User: A phenylalanine on a helix, with acidic residues nearby, marks the site on my target, a bacterial PIN domain-containing protein. I want to compare variants of a minibinder against it.

Target sequence: MRFLIDTHTFLWFVNDSSQLSDTARFILESEVDLWISSASLWEIAIKVSVKKLTLPQPFDLFITNQLELNEIETLYPSILHLNSLSELTFHHRDPFDRLIIAQAIVENVPIISTDSWFDTYAIQRIW

Starting binder: MTEEERRALARRETFVLLDEYRPVYRALVASVKARGGGPKTEADRAAERRLLYLLGRISEHARVGFDPEDMDAVMERLKARLERLMAIN

The two are predicted to dock like this:
């Protein structure tokens, strides 16, 4: 039984940002089981490479440290996740978010995200 | 006190209790790992009782401070995780 977090939620959490809702902060600071999609990690790497995001450490050290510190597991795409993505109704255009949504559907887990566009899919969004 | 102020206070109390819960929980996890399948210690049993008490207090305040649907999902997962940990010999 797990919660899946999206890219913004992860970044706001590790930066202790006030943009994180009280509900999201409660979940992330509790001892529940957390997943981050490898899609989010890929998105972060791209943003760093094109200088749209600056991290306080090199990417590999930053991600490794934050996942260990916060006990967050990485959810890698399976064939079932990719099949779900291939059939996903086109409401959300962002390819990273589309994979995250497909994973949440297949795994039947809630997603912690401020993005209300996720509500157009058969997933539970918490913010 | 307004309803908004009451909810904010409840959220604050929830975080205070969670700050106590986390280190006790992590200490129990470490103890379970160190036991390697051995029997529970009295310290383990004391930690379990404390965690169950704290979960009850957290649930009480979270019910006031957060959306009930969100709170139910989070509390269910916290309880299940603690129960799995306590089931280890």
């Amino acid at each position: 039984m797990r919660f899946l977090i999206d890219t913004h939620t992860f970044l706001w959490f590790v930066n202790d940002s006030s943009q994180l809702s009280d509900t999201a902060r409660f979940i992330l600071e509790s001892e529940v089981d957390l997943w981050i999609s490898s899609a989010s990690l890929w998105e972060i790497a791209i943003k760093v490479s094109v200088k749209k995001l600056t991290l306080p450490q090199p990417f590999d050290l930053f991600i490794t440290n934050q996942l260990e510190l916060n006990e967050i597991e990485t959810l890698y795409p399976s064939i079932l996740h990719l099949n779900s993505l291939s059939e996903l109704t086109f409401h959300h255009r962002d390819p990273f978010d589309r994979l995250i949504i497909a994973q949440a559907i297949v795994e039947n887990v809630p997603i912690i995200s401020t993005d209300s566009w996720f509500d157009t899919y058969a997933i539970q969004r918490i913010w | 006190m307004t309803e908004e102020e009451r909810r904010a206070l409840a959220r604050r109390e929830t975080f205070v209790l969670l700050d106590e819960y986390r280190p006790v929980y992590r200490a129990l996890v470490a103890s379970v790992k160190a036991r390697g399948g051995g029997p529970k210690t009295e310290a383990d049993r004391a930690a379990e009782r404390r965690l169950l008490y704290l979960l009850g207090r957290i649930s009480e305040h979270a019910r006031v401070g957060f959306d009930p649907e969100d709170m139910d999902a989070v509390m269910e997962r916290l309880k299940a995780r603690l129960e799995r940990l306590m089931a280890i010999n």

How do the two meet?

Advisor: Every structure and binding outcome here is computed, with nothing measured. Binder T14, F15, L18, I58, F66 and V74 gather around that phenylalanine, target F26. Arginines on the binder's first and third helices pair with target D22, E29, E31, D33 and E71. Each trial mutates the parent, meaning the best binder so far.

User: Would the binder bind better or worse after A73M?

Advisor: Far better, by prediction. Binder A73, on the third helix, only grazes target F3 and Q124. Methionine reaches target P110, Q124 and I126, while binder M75 gains contact with target F26. The longer nonpolar side chain probably covers surface that alanine leaves open. This variant becomes the parent.

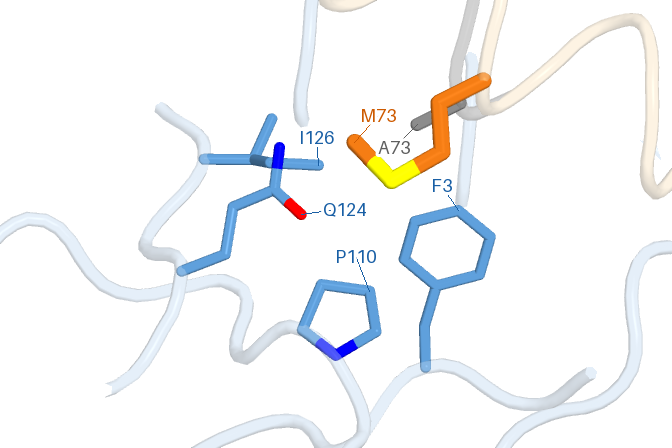
Binder A73M, with the old side chain gray, the new one orange, and target F3, P110, Q124 and I126 blue. The close-ups each come from a single predicted structure, whose polar contacts are dashed; the discussion ignores those that don't recur across predictions.

User: Say whether V74K hurts or helps binding.

Advisor: It is predicted to hurt badly. Binder V74, on the third helix, nestles against target F3, F26 and I27, and with lysine the binder cannot be placed reliably. Burying a charge among those hydrophobic side chains is the likely problem. The parent keeps valine.

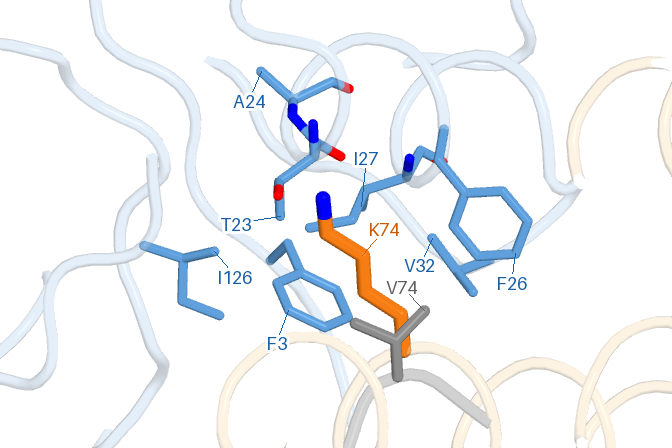
Binder V74K laid onto the parent's pose, near target F3, F26, I27 and V32.

User: True or false: R77A would cost the binder some binding.

Advisor: False; it is expected to gain. Binder R77, on the third helix, lies against target M1, F3 and P110. Alanine keeps only target F3, but binder M73 now reaches target M1. Removing a bulky, charged group may let this largely nonpolar patch fit more comfortably. R77A is carried forward.

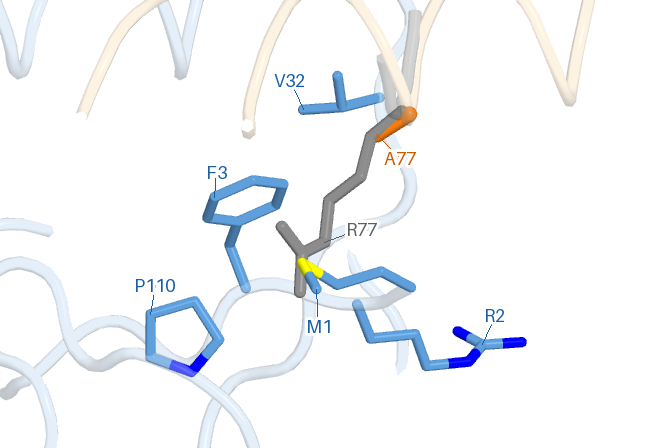
Binder R77A beside target M1, F3, V32 and P110.

User: Classify the effect of Y21W on affinity: enhancing, neutral or detrimental?

Advisor: Neutral, as modelled. Binder Y21, on the first helix, just brushes target E31. Tryptophan rests on it more fully, but binder R81 loses its salt bridge to that glutamate, so the changes may cancel. The parent is unchanged.

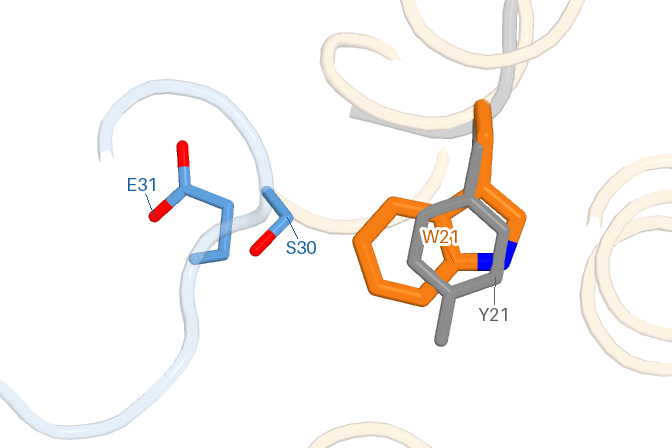
Binder Y21W beside target S30 and E31.

User: Would binding be better or worse with F66T?

Advisor: Far worse, the prediction says. From a binder loop, F66 contacts target D22, T23 and F26. With threonine, no dependable arrangement emerges. A small polar side chain presumably cannot replace the broad ring against the target helix, so phenylalanine stays.

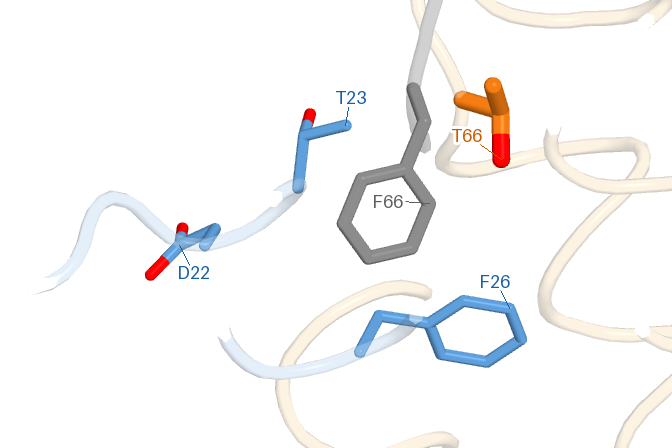
Binder F66T with target D22, T23 and F26.

User: Does M73T hurt or help?

Advisor: It hurts predicted binding greatly. Binder M73 spans target M1, F3, P110, Q124 and I126 in the parent. Threonine holds no consistent contact, and the binder sits differently. Like alanine, it seems too short for this patch. Methionine stays.

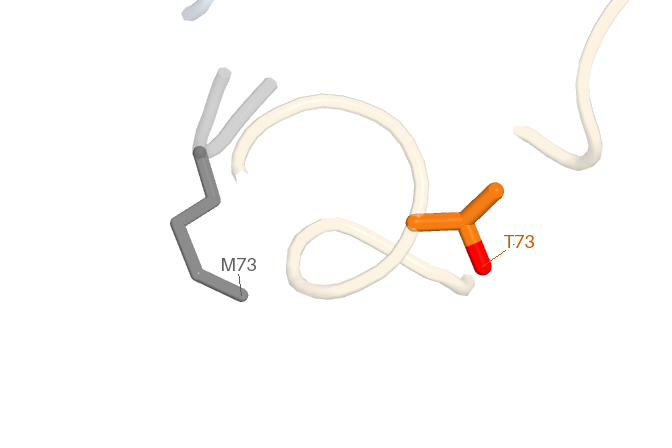
Binder M73T, with the parent laid onto the new pose and no target residue near enough to draw.

User: True or false: V29R+L78A would cost some binding.

Advisor: False; computed binding improves. Binder V29, on the first helix, has no lasting target contact, whereas arginine forms a salt bridge with target E71. On the third helix, alanine only skims target S30, E31 and V32, where leucine sits snugly. Binder R22 also gains a salt bridge to target E31. The new charge pairs plausibly help, though neither mutation is tested alone. Both enter the parent.

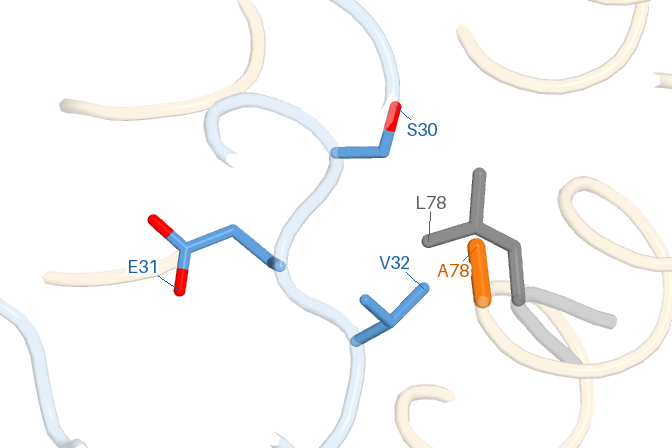
Binder L78A facing target S30, E31 and V32.

User: Is R22D+R29M enhancing, neutral or detrimental?

Advisor: Strongly detrimental to predicted affinity. On the first helix, binder R22 touches target E29 and pairs with target E31; aspartate instead puts a negative charge near the latter. Binder M29 still touches target E71 but cannot form arginine's salt bridge. Both mutations probably match this acidic surface poorly, and neither is kept.

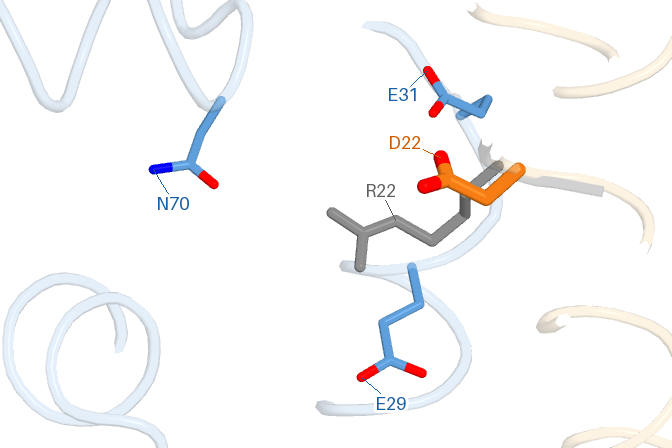
Binder R22D near target E29, E31 and N70.

User: Would the binder do better or worse after Y25H?

Advisor: Neither; predicted binding is similar. Either ring at this first-helix position leans on target E31, which may explain the tolerance. Binder R29 adds a salt bridge to target E31 without evident benefit. The parent keeps tyrosine.

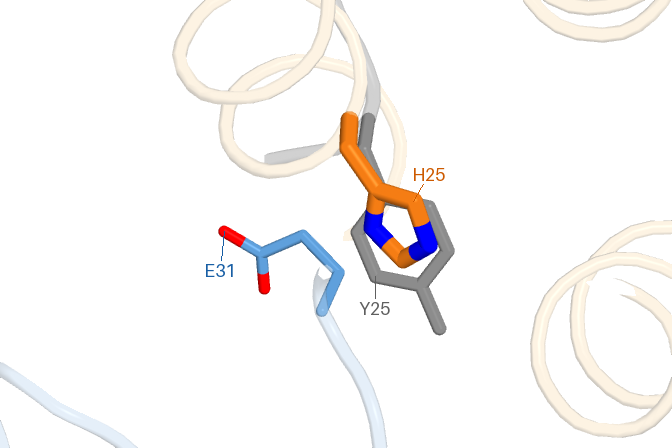
Binder Y25H against target E31.

User: Say whether D70I+R81K hurts or helps.

Advisor: It helps, in the computation. On the third helix, binder D70 barely reaches target Q124 and I126, while isoleucine settles against the latter, a sensible nonpolar match. Binder R81 pairs with target E31, D33 and E71; lysine retains the last of these bridges and contact with target V32. Binder R26 and R29 gain hydrogen bonds to target N70 and the target L69 backbone, respectively. Credit cannot be divided between the mutations, and both are carried forward.

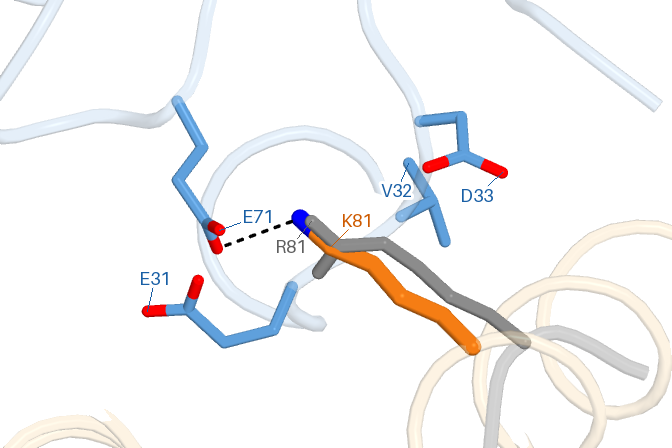
Binder R81K among target E31, V32, D33 and E71.

User: True or false: R29I+A77W would weaken binding.

Advisor: True, a large loss is predicted. Isoleucine gives up binder R29's salt bridge to target E71 and its hydrogen bond to the target L69 backbone. Binder A77 touches target V32, while tryptophan spreads over target M1, R2, F3 and P110. Lost polar contacts, added bulk or both could be responsible. The parent stands.

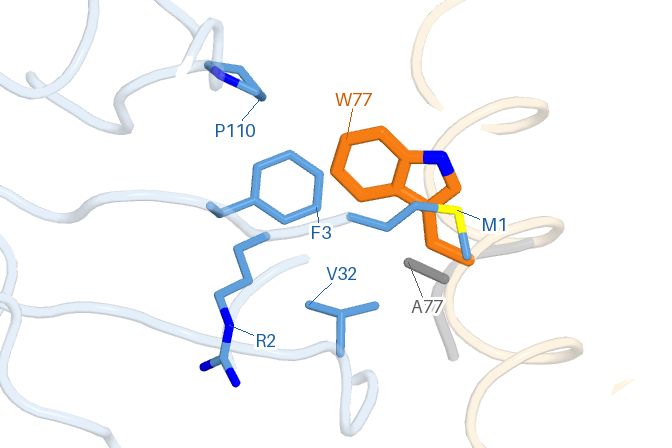
Binder A77W with target M1, R2, F3, V32 and P110.

User: How would you classify M75S+A78S?

Advisor: Neutral for modelled affinity. On the third helix, binder M75 touches target F26, and serine lets that contact go. At binder position 78, serine meets target S30 just as alanine does. The methionine contact therefore looks dispensable, but neither mutation is adopted.

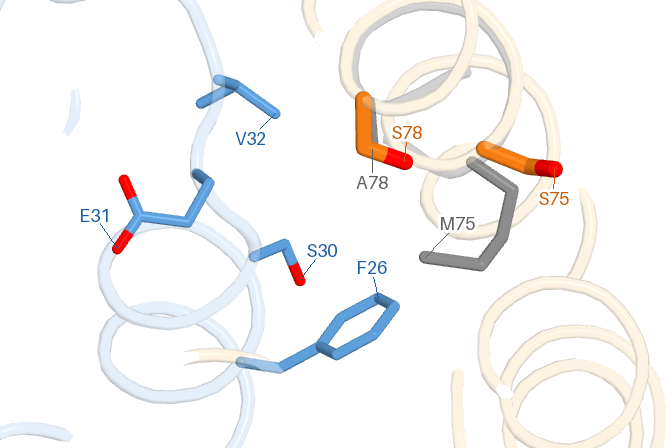
Binder M75S+A78S near target F26, S30, E31 and V32.

User: Is binding better or worse after Y25R?

Advisor: Neither; it is expected to be similar. Arginine keeps tyrosine's contact with target E31 and adds salt bridges to target E31 and E71. However, binder R26 loses its bridge to target E31, and binder R26 and R29 lose hydrogen bonds to the target L69 backbone. The neighbouring arginines may be competing for partners. Tyrosine stays.

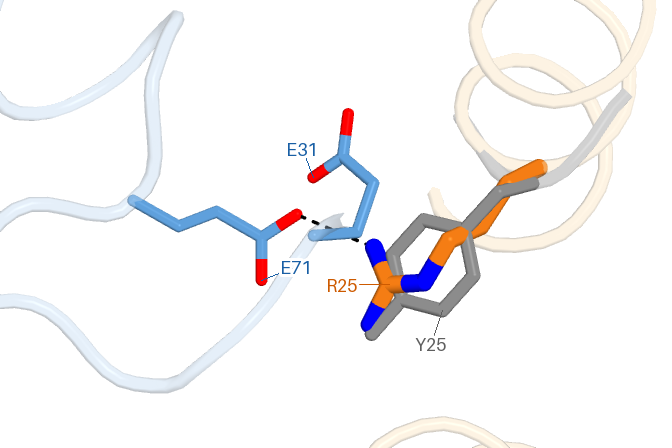
Binder Y25R with target E31 and E71.

User: Does K81D help or hurt?

Advisor: It hurts severely, by prediction. Binder K81 rests on target V32 and pairs with target E71. Aspartate makes a hydrogen bond to the backbone of target D33 but sits near that residue's negative charge. Trading attraction for repulsion probably explains the drop, and the parent keeps lysine.

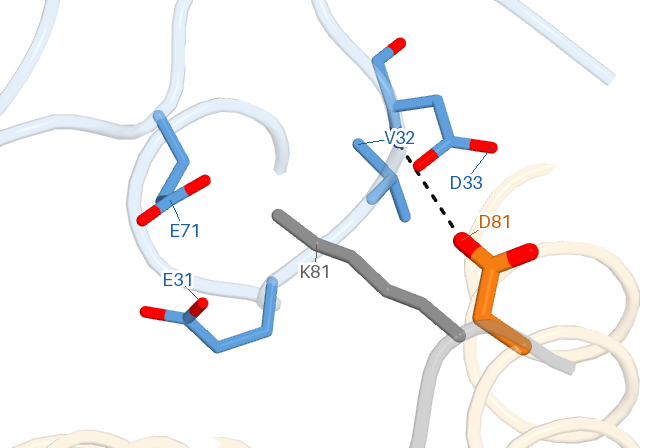
Binder K81D among target E31, V32, D33 and E71.

User: True or false: L18I+K81W would cost some binding.

Advisor: True, much of the computed binding is lost. On the first helix, isoleucine keeps binder L18's contacts with target E29 and S30 and adds target F26. Tryptophan covers target E31, V32, D33 and E71, replacing lysine's salt bridge with a hydrogen bond. Binder R84 also loses its bridge to target D33. Lost charge pairing may outweigh the extra packing, though L18I could contribute. Neither is kept.

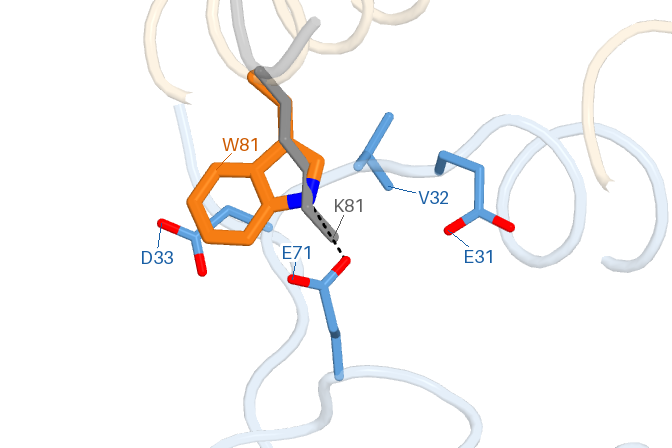
Binder K81W beside target E31, V32, D33 and E71.

User: Classify A77Y: enhancing, neutral or detrimental?

Advisor: Detrimental, as predicted. Tyrosine retains alanine's contact with target V32 and adds target M1 and F3. Salt bridges appear elsewhere, while binder A78 leaves target S30. These contacts do not readily explain the decline, but alanine also outranks arginine here, suggesting limited room. Alanine stays.

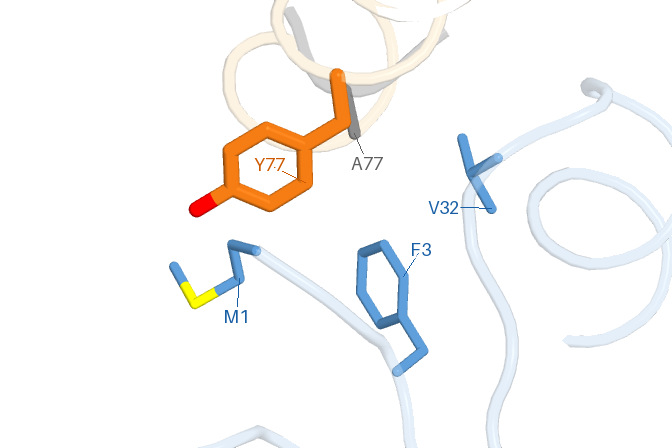
Binder A77Y beside target M1, F3 and V32.

User: Would the binder bind better or worse after R29M+F66K?

Advisor: Worse, according to the prediction. Methionine touches target E71 but lacks binder R29's salt bridge and backbone hydrogen bond. In the loop, lysine only brushes target T23, whereas binder F66 covers target D22, T23 and F26. Either loss could matter, and the parent is unchanged.

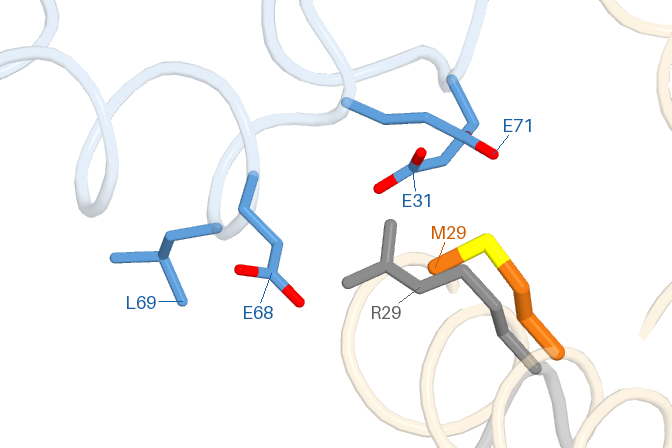
Binder R29M near target E31, E68, L69 and E71.

User: Say whether A78W+K81H hurts or helps.

Advisor: It hurts modelled binding. Tryptophan extends alanine's contact with target S30 to target F26 and E31. Histidine touches target E31 and hydrogen-bonds to target D33, but lysine's salt bridge to target E71 is gone, as is binder R26's to target E31. Added ring surface again seems a poor exchange for charge pairs, although the mutations are not separated. Neither is adopted.

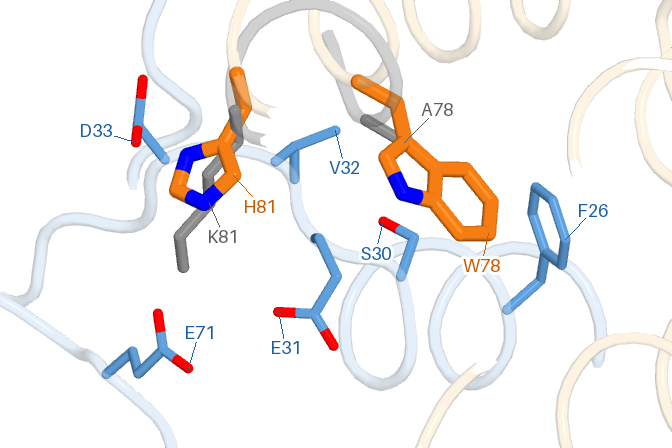
Binder A78W+K81H with target F26, S30, E31, D33 and E71.

User: Which design ranks best overall?

Advisor: The parent carrying V29R+D70I+A73M+R77A+L78A+R81K. It is predicted to bind far better than the start, and its interface is modelled with confidence.

Its sequence: MTEEERRALARRETFVLLDEYRPVYRALRASVKARGGGPKTEADRAAERRLLYLLGRISEHARVGFDPEIMDMVMEAAKAKLERLMAIN

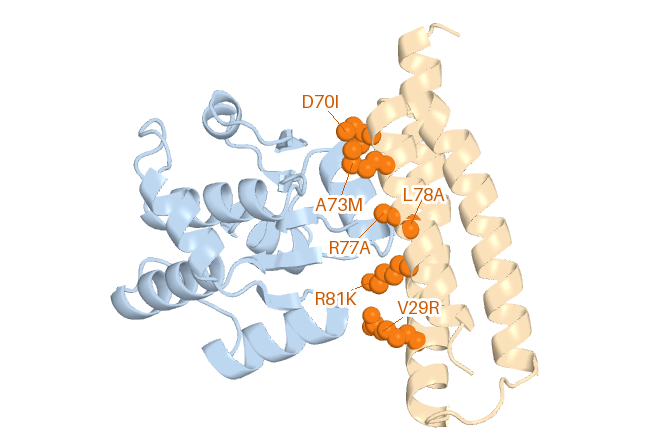
The whole final complex, with the target pale blue, the binder pale orange and side chains that differ from the start as orange spheres.

User: What does this target want from a binder?

Advisor: The predictions favor a hydrophobic core bordered by positive charge. Single mutations give the clearest support to an aromatic binder F66 against target F26, a nonpolar binder V74 against target F26 and I27, and a long binder M73 reaching target M1 and F3. Binder I70 suits target I126, though its benefit is not isolated.

Beside that core, they favor a small residue at binder position 77, and alanine or serine is accommodated at 78. Along the acidic edge, they favor binder R22, R29 and K81 facing target E31 and E71, with the evidence for both arginines coming from paired mutations. Binder positions 21, 25 and 75 tolerate the substitutions tried.

They disfavor charge in the hydrophobic core, short polar replacements at binder positions 66 and 73, acidic side chains facing the target's acids, and bulky rings at binder position 77 or, less certainly, 81. Touching more of the target does not by itself improve predicted binding.